The target is an immunoglobulin-like domain-containing protein from Listeria seeligeri.

Target sequence: MTTGTVLLDNRVATKLTANIYNLASDQTVSRQAGTDIACVKIYVNGELKRQTNVVDGAYGIYAKDVTTKVSDEVVIVGYSSQGYECNCVIVPVSNEV

Starting antibody Fv, with its heavy chain (HC) and light chain (LC) each numbered sequentially: VH: EVQLVESGGGLVQPGGSLRLSCAASGFDFDDSYMHWVRQAPGKGLEWVAYIIPEYGLADYADSVKGRFTISADTSKNTAYLQMNSLRAEDTAVYYCSRRPLYPTWDPSDTYWGQGTLVTVSS VL: DIQMTQSPSSLSASVGDRVTITCRASQAIHKLLAWYQQKPGKAPKLLIYAADNLESGVPSRFSGSGSGTDFTLTISSLQPEDFATYYCQSQTPRLTFGQGTKVEIK

Predicted structure:
Amino acid sequence: MTTGTVLLDNRVATKLTANIYNLASDQTVSRQAGTDIACVKIYVNGELKRQTNVVDGAYGIYAKDVTTKVSDEVVIVGYSSQGYECNCVIVPVSNEV
Amino acid sequence: EVQLVESGGGLVQPGGSLRLSCAASGFDFDDSYMHWVRQAPGKGLEWVAYIIPEYGLADYADSVKGRFTISADTSKNTAYLQMNSLRAEDTAVYYCSRRPLYPTWDPSDTYWGQGTLVTVSS
Amino acid sequence: DIQMTQSPSSLSASVGDRVTITCRASQAIHKLLAWYQQKPGKAPKLLIYAADNLESGVPSRFSGSGSGTDFTLTISSLQPEDFATYYCQSQTPRLTFGQGTKVEIK
């Protein structure tokens, strides 16, 4: 059996996704991060609020205290283990009951 | 091959309505921000609205909120802009534009249609 | 909402000149910024995405730089086909365009 598959598509290695954040029902922004991403940070309206490590291709970052309005501009930014920005994704904010 | 084809533009009187369509192919329609962007004659680009078809989540520029409604039909890979209570200042070329919900770095997967002209005049 | 302020609003330049256009966002947008070229009667053409990535088929004389709030588009040696209007655009959900920079022949 052959092992050692090399990831050839850079879009997979730096992939970064996030759930839509519903102010009425969500507490966390979470989803997938590619293998090159070691940690993610959450920025709200241009300000760094929190960070967390990626574990097994996934992350979860508590957001209830840092985004409170549909108009908030929320961004998840992924960084390599060397601190290089790999990718970022916009988190749409909704408020649906 | 990727295509975005806008249609539904035309001449309409103030207070009237038009419905624009953006027929899309060649990419994952659900996994998109679908935008309408307009450009009045001799003016710059102005964002109008977006929809994320997967979630049905939409938002609007303040200048059109309450008068325009964006929608999407995922079975037809088509976005729509329903424009009501049209005013002279709504006269513009209306472009449909797509970018992926989750960004890609190579290629960008950003696409624009060729635009459809809406003229609002008496 | 994010405001994008472009400078200058217009400029005159000769073929071969180095041209620099700047764009400032009212809040940090990281690298979520695109540059577009537009000629009369045409749809906008993407030049640069994610602040500094050159779109396929765009000549290497175009380059972008910046992160956060301050961004620059540079044309290293202006060519006749580069006389056009240039827009920066934030890639936030509520897209925001700069007012445009018209590059004219001197």

All structures and binding effects here are computed rather than measured, and may be mistaken.

Answer with up, down, or flat: how does the HC Y33H + HC P103G + LC Q27K variant affect predicted binding?

Prediction: Down, by a lot. In the starting design, HC Y33 grazes target I90 and P92, HC P103 rests on target V89, and LC Q27 meets target N45. The variant cannot be placed reliably on the target. Swapping rigid proline for glycine may loosen CDR-H3, but no substitution is tested alone.

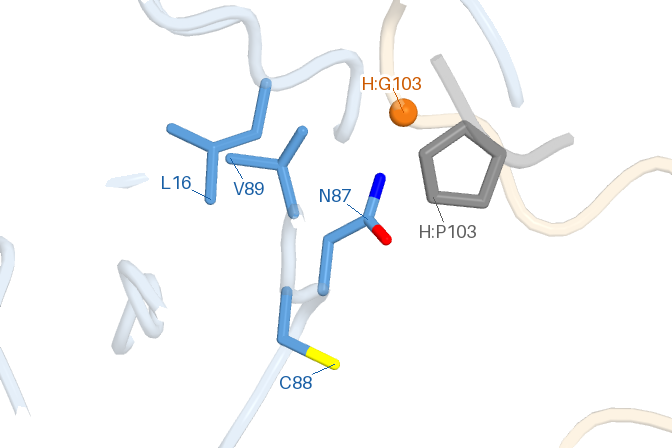
HC P103G near target L16, N87, C88 and V89, with the old side chain gray, the new one orange and target residues blue. In every panel, a dashed line is a polar contact in that particular model; the description keeps to bonds found in a majority of the models.

What does HC A58S + HC P103L + LC P93S do to the predicted strength of the complex?

Prediction: Nothing notable. HC L103 gives up proline's contact with target V89 and only brushes N87 and C88, while LC S93 loosens the contact with target I90. HC position 58 stays off the interface. HC Y102 loses target V89 and HC L57 gains target S94, so the changes may offset each other. The starting design remains the running best.

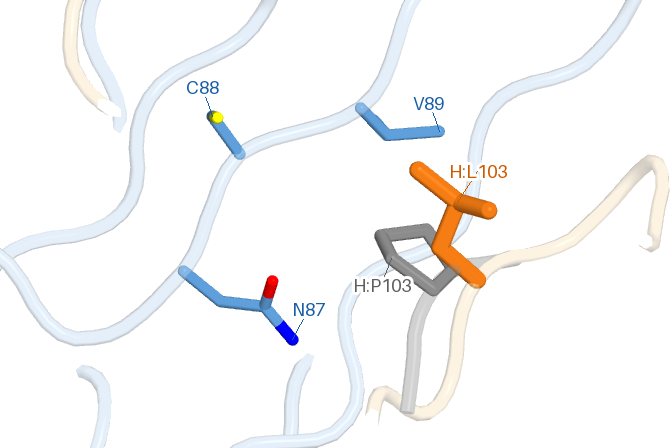
HC P103L beside target N87, C88 and V89.

Identify the impact of LC L32S + LC Q91T on the predicted binding strength of this binder.

Prediction: Binding strength decreases sharply. LC L32, in CDR-L1, covers target V75, C88 and I90, whereas LC Q91 only skims I90. No dependable bound structure emerges for the variant. A small, polar serine plausibly leaves that hydrophobic strand surface uncovered, though the accompanying threonine may contribute.

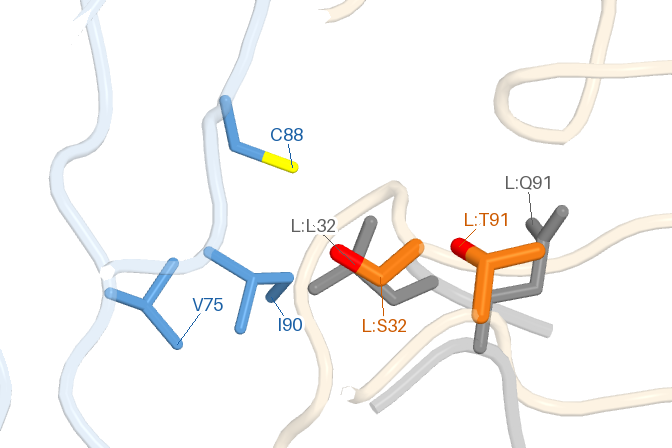
LC L32S + LC Q91T with target V75, C88 and I90.

Up, down, or flat: how does the HC I52W + HC P103H variant affect predicted binding?

Prediction: Far down. HC I52, in CDR-H2, sits against target P92, and HC P103 against target V89. Both replacements bring larger rings that may crowd the interface, but the variant's placement is too uncertain to confirm this.

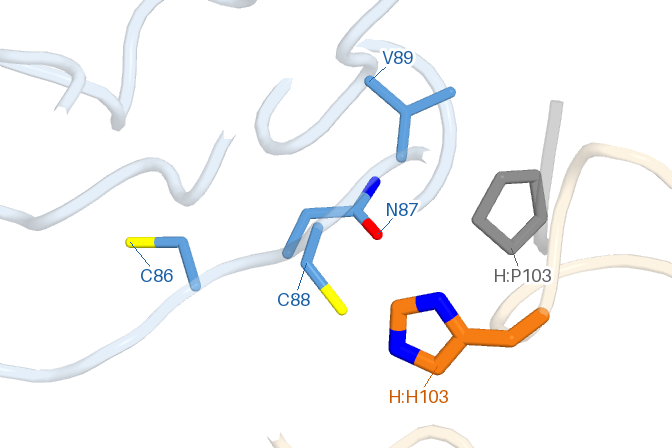
HC P103H, overlaid on the earlier design's pose, near target C86, N87, C88 and V89.

What does HC Y102L + LC H30L + LC K31R do to the predicted strength of the complex?

Prediction: Weakens it. HC Y102, in CDR-H3, lies against target T17 and V89 and hydrogen-bonds to target R31; leucine keeps only glancing contacts. LC L30 retains target Y43 and V75 but loses V77, and LC R31 skims target E85 as lysine did. Losing the rings at HC 102 and LC 30 probably costs surface coverage.

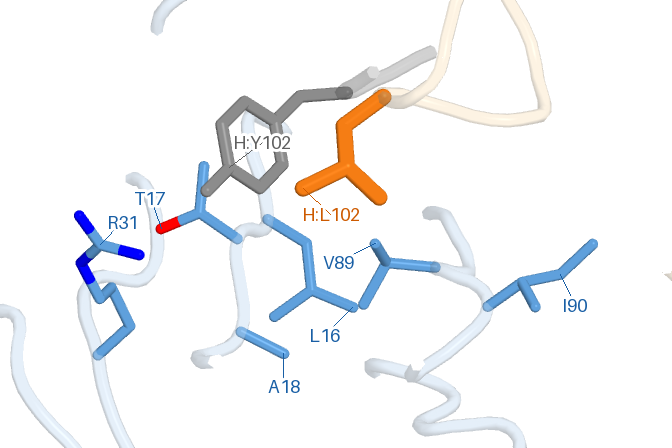
HC Y102L among target T17, A18, R31, V89 and I90.

Identify the impact of HC R99F + LC L33F + LC Q91L on predicted binding strength.

Prediction: Binding strength increases. The contacts do not explain why. HC F99 loses arginine's slight touch on target I90, LC L91 skims I90 as glutamine did, and LC position 33 stays away from the target. LC H30 even loses target V75. The hydrophobic replacements might support the loops from within. This variant becomes the running best.

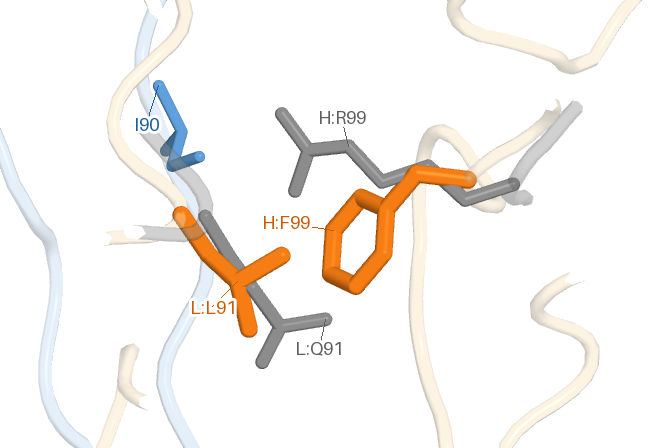
LC Q91L and HC R99F near target I90.

Up, down, or flat: how does the HC I52L + HC P103Y variant affect predicted binding?

Prediction: Steeply down. HC L52 keeps target P92 and adds I20, and HC Y103 preserves the backbone hydrogen bond that proline makes to target N87 in the running best. However, neighbouring HC Y102 loses target V89 and its hydrogen bond to the target A18 backbone. The substitutions may unseat this ring, outweighing a new hydrogen bond from HC W105 to the target C86 backbone.

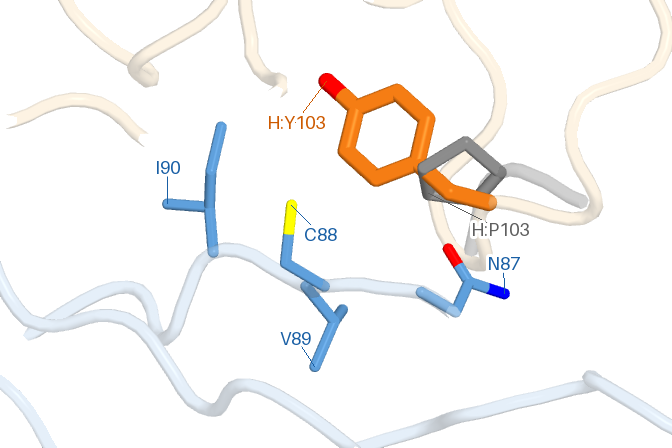
HC P103Y alongside target N87, C88, V89 and I90.

What does HC I52V + HC Y55L + HC Y102F do to the predicted strength of the complex?

Prediction: Weakens it greatly. The shorter HC V52 no longer reaches target P92. HC L55 keeps target I20, but HC L57 loses it. HC F102 retains target V89 while giving up T17 and tyrosine's hydrogen bonds to target A18 and R31. With both CDR-H2 and CDR-H3 altered, no single loss can be blamed.

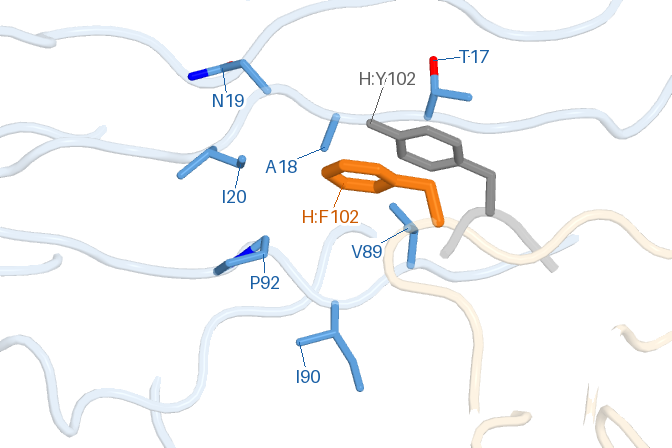
HC Y102F with target T17, A18, I20 and V89.

Identify the impact of HC Y102W + HC T104G + LC P93T on predicted binding strength.

Prediction: Binding strength decreases. HC W102 covers target T17, A18 and V89 without tyrosine's hydrogen bonds, and HC G104 lacks the side chain that leaned on target R11. LC T93 keeps target I90 and adds hydrogen bonds to target E73, apparently too little to offset the CDR-H3 changes.

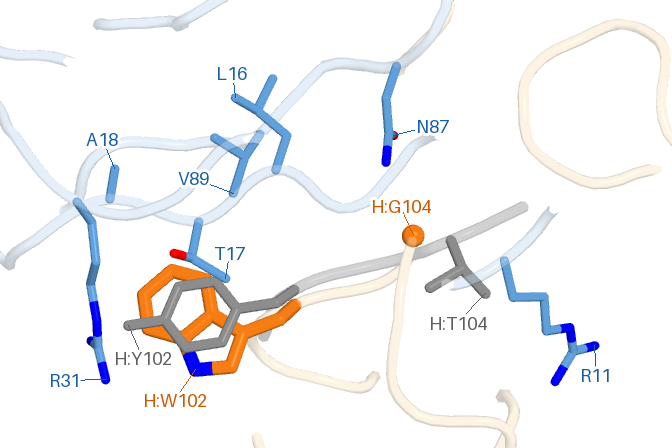
HC Y102W + HC T104G near target R11, T17, A18, R31 and V89.

Up, down, or flat: how does the HC I52V + LC L32R + LC L91V variant affect predicted binding?

Prediction: Down. LC R32 keeps leucine's contacts with target V75, C88 and I90 and adds a salt bridge to target E73. LC V91 still skims target I90, while HC V52 again loses target P92. That loss, or the cost of placing a charge against a hydrophobic patch, may outweigh the salt bridge.

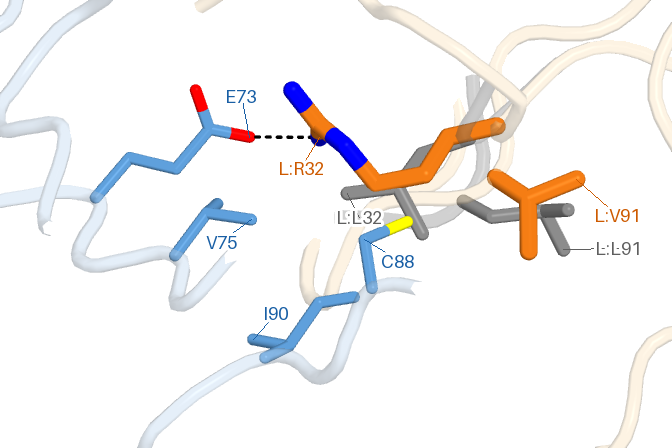
LC L32R + LC L91V with target E73, V75, C88 and I90.

What does HC P103L + HC T104R do to the predicted strength of the complex?

Prediction: Weakens it. HC L103 loses the backbone hydrogen bond to target N87, and HC R104 abandons threonine's contact with target R11, perhaps through charge repulsion. HC P103L appeared earlier in a neutral variant, which casts suspicion on the arginine, although the other residues differ too.

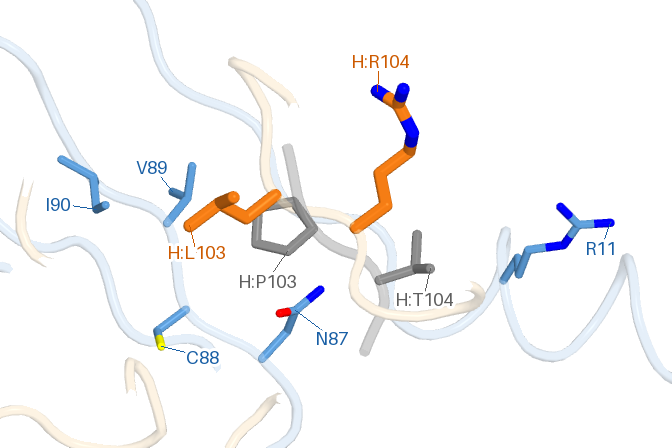
HC P103L + HC T104R near target R11, N87, C88 and V89.

Identify the impact of HC L57Q + HC Y102V + LC H30N on predicted binding strength.

Prediction: Binding strength decreases greatly. In the running best, HC L57 touches target I20, HC Y102 spans target T17, A18, R31 and V89, and LC H30 meets target Y43 and V77. The variant has no trustworthy bound arrangement. Smaller or more polar side chains probably weaken several separate footholds at once.

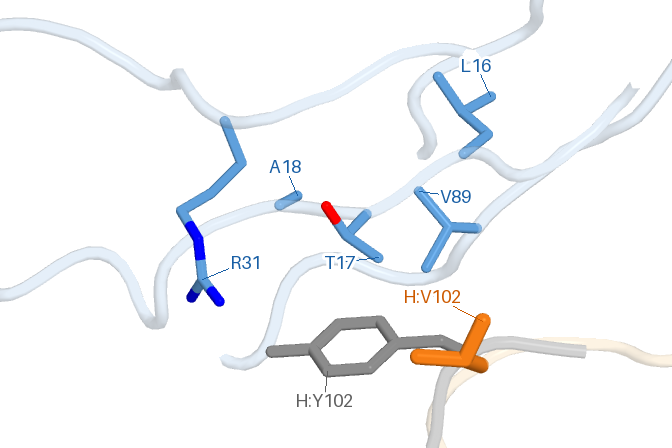
HC Y102V near target T17, A18, R31 and V89.

Up, down, or flat: how does the HC Y33D + HC Y102I + LC T92E variant affect predicted binding?

Prediction: Sharply down. The variant's position on the target is unresolved. It removes the HC Y102 ring, puts an acid where HC Y33 grazes target I90 and P92, and adds another where LC T92 approaches target E73. Lost packing, poorly solvated charge and repulsion are all plausible causes.

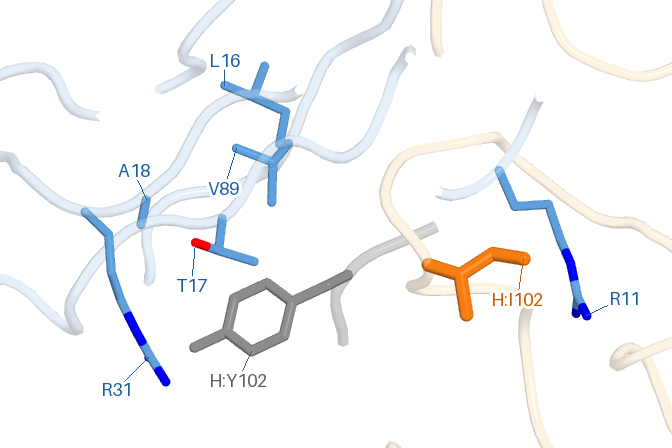
HC Y102I, overlaid on the earlier design's pose, near target T17, A18, R31 and V89.

What does HC Y55M + LC H30L + LC T92N do to the predicted strength of the complex?

Prediction: Weakens it substantially. HC M55 keeps target I20, LC L30 trades target V77 for V75, and LC N92 gains a hydrogen bond to the target S71 backbone. Yet the binder shifts, separating HC Y102 from target V89 and LC K31 from target E85. The local gains seem to come at the expense of the overall fit.

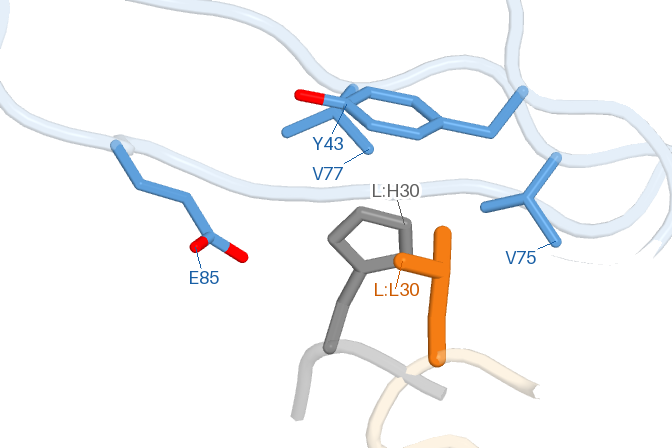
LC H30L with target Y43, V75, V77 and E85.

Identify the impact of LC P93S + LC L95G on predicted binding strength.

Prediction: Binding strength increases. In CDR-L3, LC S93 exchanges proline's contact with target I90 for backbone and side-chain hydrogen bonds to target E73. LC H30 regains target V75, and acidic LC D1 no longer lies close to E73. LC position 95 makes no lasting contact, but glycine may help the loop adjust, since LC P93S brought no gain with its earlier partners. This variant becomes the running best.

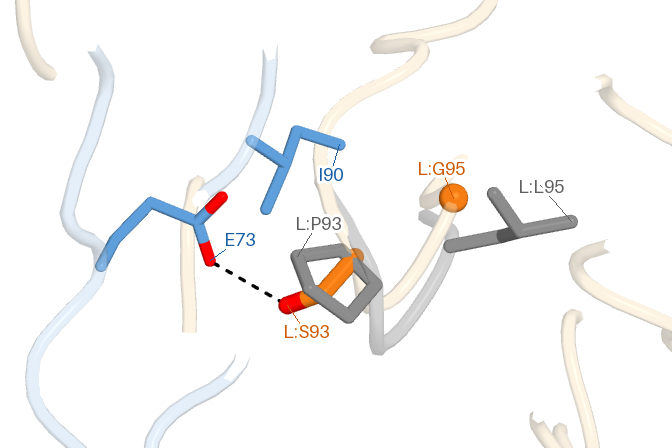
LC P93S + LC L95G near target E73 and I90.

Up, down, or flat: how does the HC G56D + HC F99T + HC Y102F variant affect predicted binding?

Prediction: Up. HC F102 loses tyrosine's hydrogen bonds but keeps target T17 and V89 and lies against target R31. Neither HC D56 nor HC T99 contacts the target consistently, so the source of the gain is unclear. The hydroxyl appears dispensable here, though HC Y102F fared poorly alongside HC I52V + HC Y55L. This variant becomes the running best.

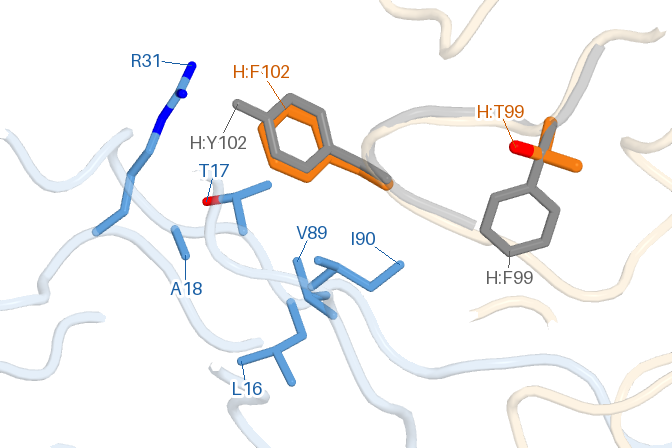
HC Y102F and HC F99T with target T17, R31, V89 and I90.

What does HC P103M + LC A28L + LC L91R do to the predicted strength of the complex?

Prediction: Weakens it greatly. HC M103 replaces the backbone hydrogen bond to target N87 with scattered light contacts. LC L28 keeps target G46 and adds Y43, while LC R91 still only skims target I90. The binder moves and HC F102 loses target V89, suggesting that the longer side chains disturb its seating.

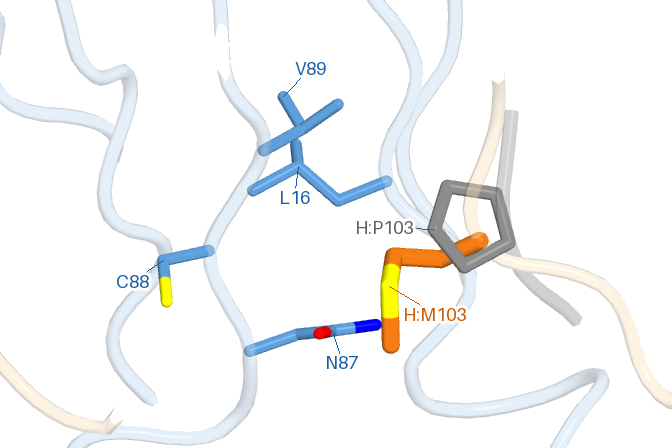
HC P103M near target L16, N87, C88 and V89.

Identify the impact of HC F102S + LC Q27N + LC H30E on predicted binding strength.

Prediction: Binding strength decreases sharply. HC S102 loses target R31 and V89 and scarcely reaches T17. LC E30 loses target V75 and V77 and only brushes Y43. LC N27 adds a hydrogen bond to the target N45 backbone, but this apparently cannot replace the packing of the lost rings.

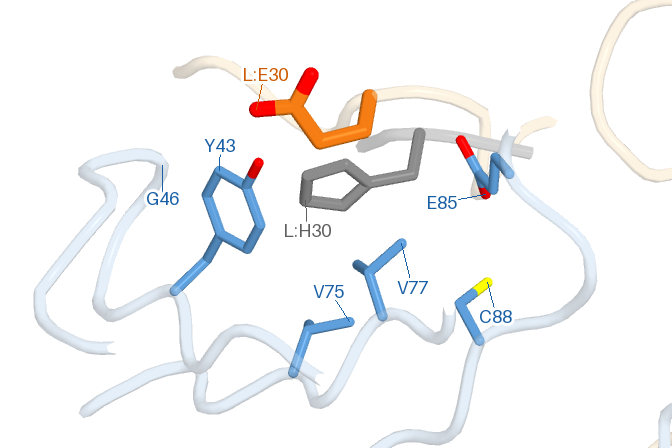
LC H30E with target Y43, G46, V75 and V77.

The overall best design carries HC G56D + HC R99T + HC Y102F + LC L33F + LC Q91L + LC P93S + LC L95G. It is predicted to bind far better than the start, with a confidently modelled interface.

Final sequence: VH: EVQLVESGGGLVQPGGSLRLSCAASGFDFDDSYMHWVRQAPGKGLEWVAYIIPEYDLADYADSVKGRFTISADTSKNTAYLQMNSLRAEDTAVYYCSRTPLFPTWDPSDTYWGQGTLVTVSS VL: DIQMTQSPSSLSASVGDRVTITCRASQAIHKLFAWYQQKPGKAPKLLIYAADNLESGVPSRFSGSGSGTDFTLTISSLQPEDFATYYCQSLTSRGTFGQGTKVEIK

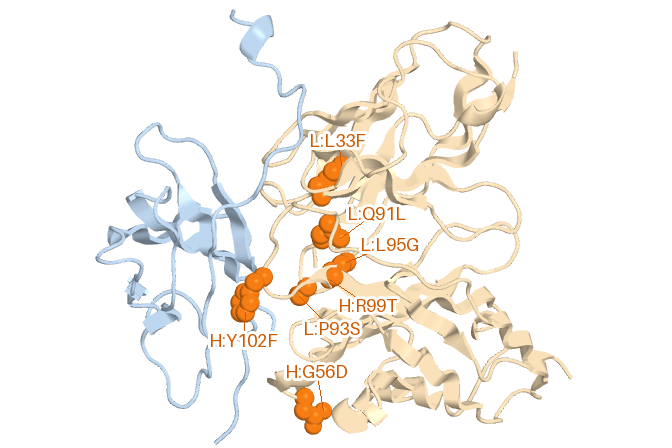
The final complex, with the target pale blue, the binder pale orange and side chains that differ from the start shown as orange spheres.

For this target, the predictions favor covering the hydrophobic strand surface and placing polar partners at its edges. On the HC, that means a phenylalanine or tyrosine ring at 102 against target T17, R31 and V89, proline at 103 beside target N87, and I52, Y55 and L57 around target P92 and I20. On the LC, it means H30 against target Y43, V75 and V77, hydrophobic L32 over target V75, C88 and I90, and a hydrogen-bond donor such as S93 facing target E73, here paired with LC G95. The final model also surrounds target R11 with HC W105 and a salt bridge from LC D52, though neither position is varied.

The predictions argue against removing the rings at HC 102 or LC 30, resizing HC I52, putting glycine or large rings at HC 103, and making LC 32 small or charged. They also discourage added hydrogen bonds or salt bridges that come with lost packing elsewhere. Because every variant combines substitutions, these preferences are inferred from patterns and are not isolated effects.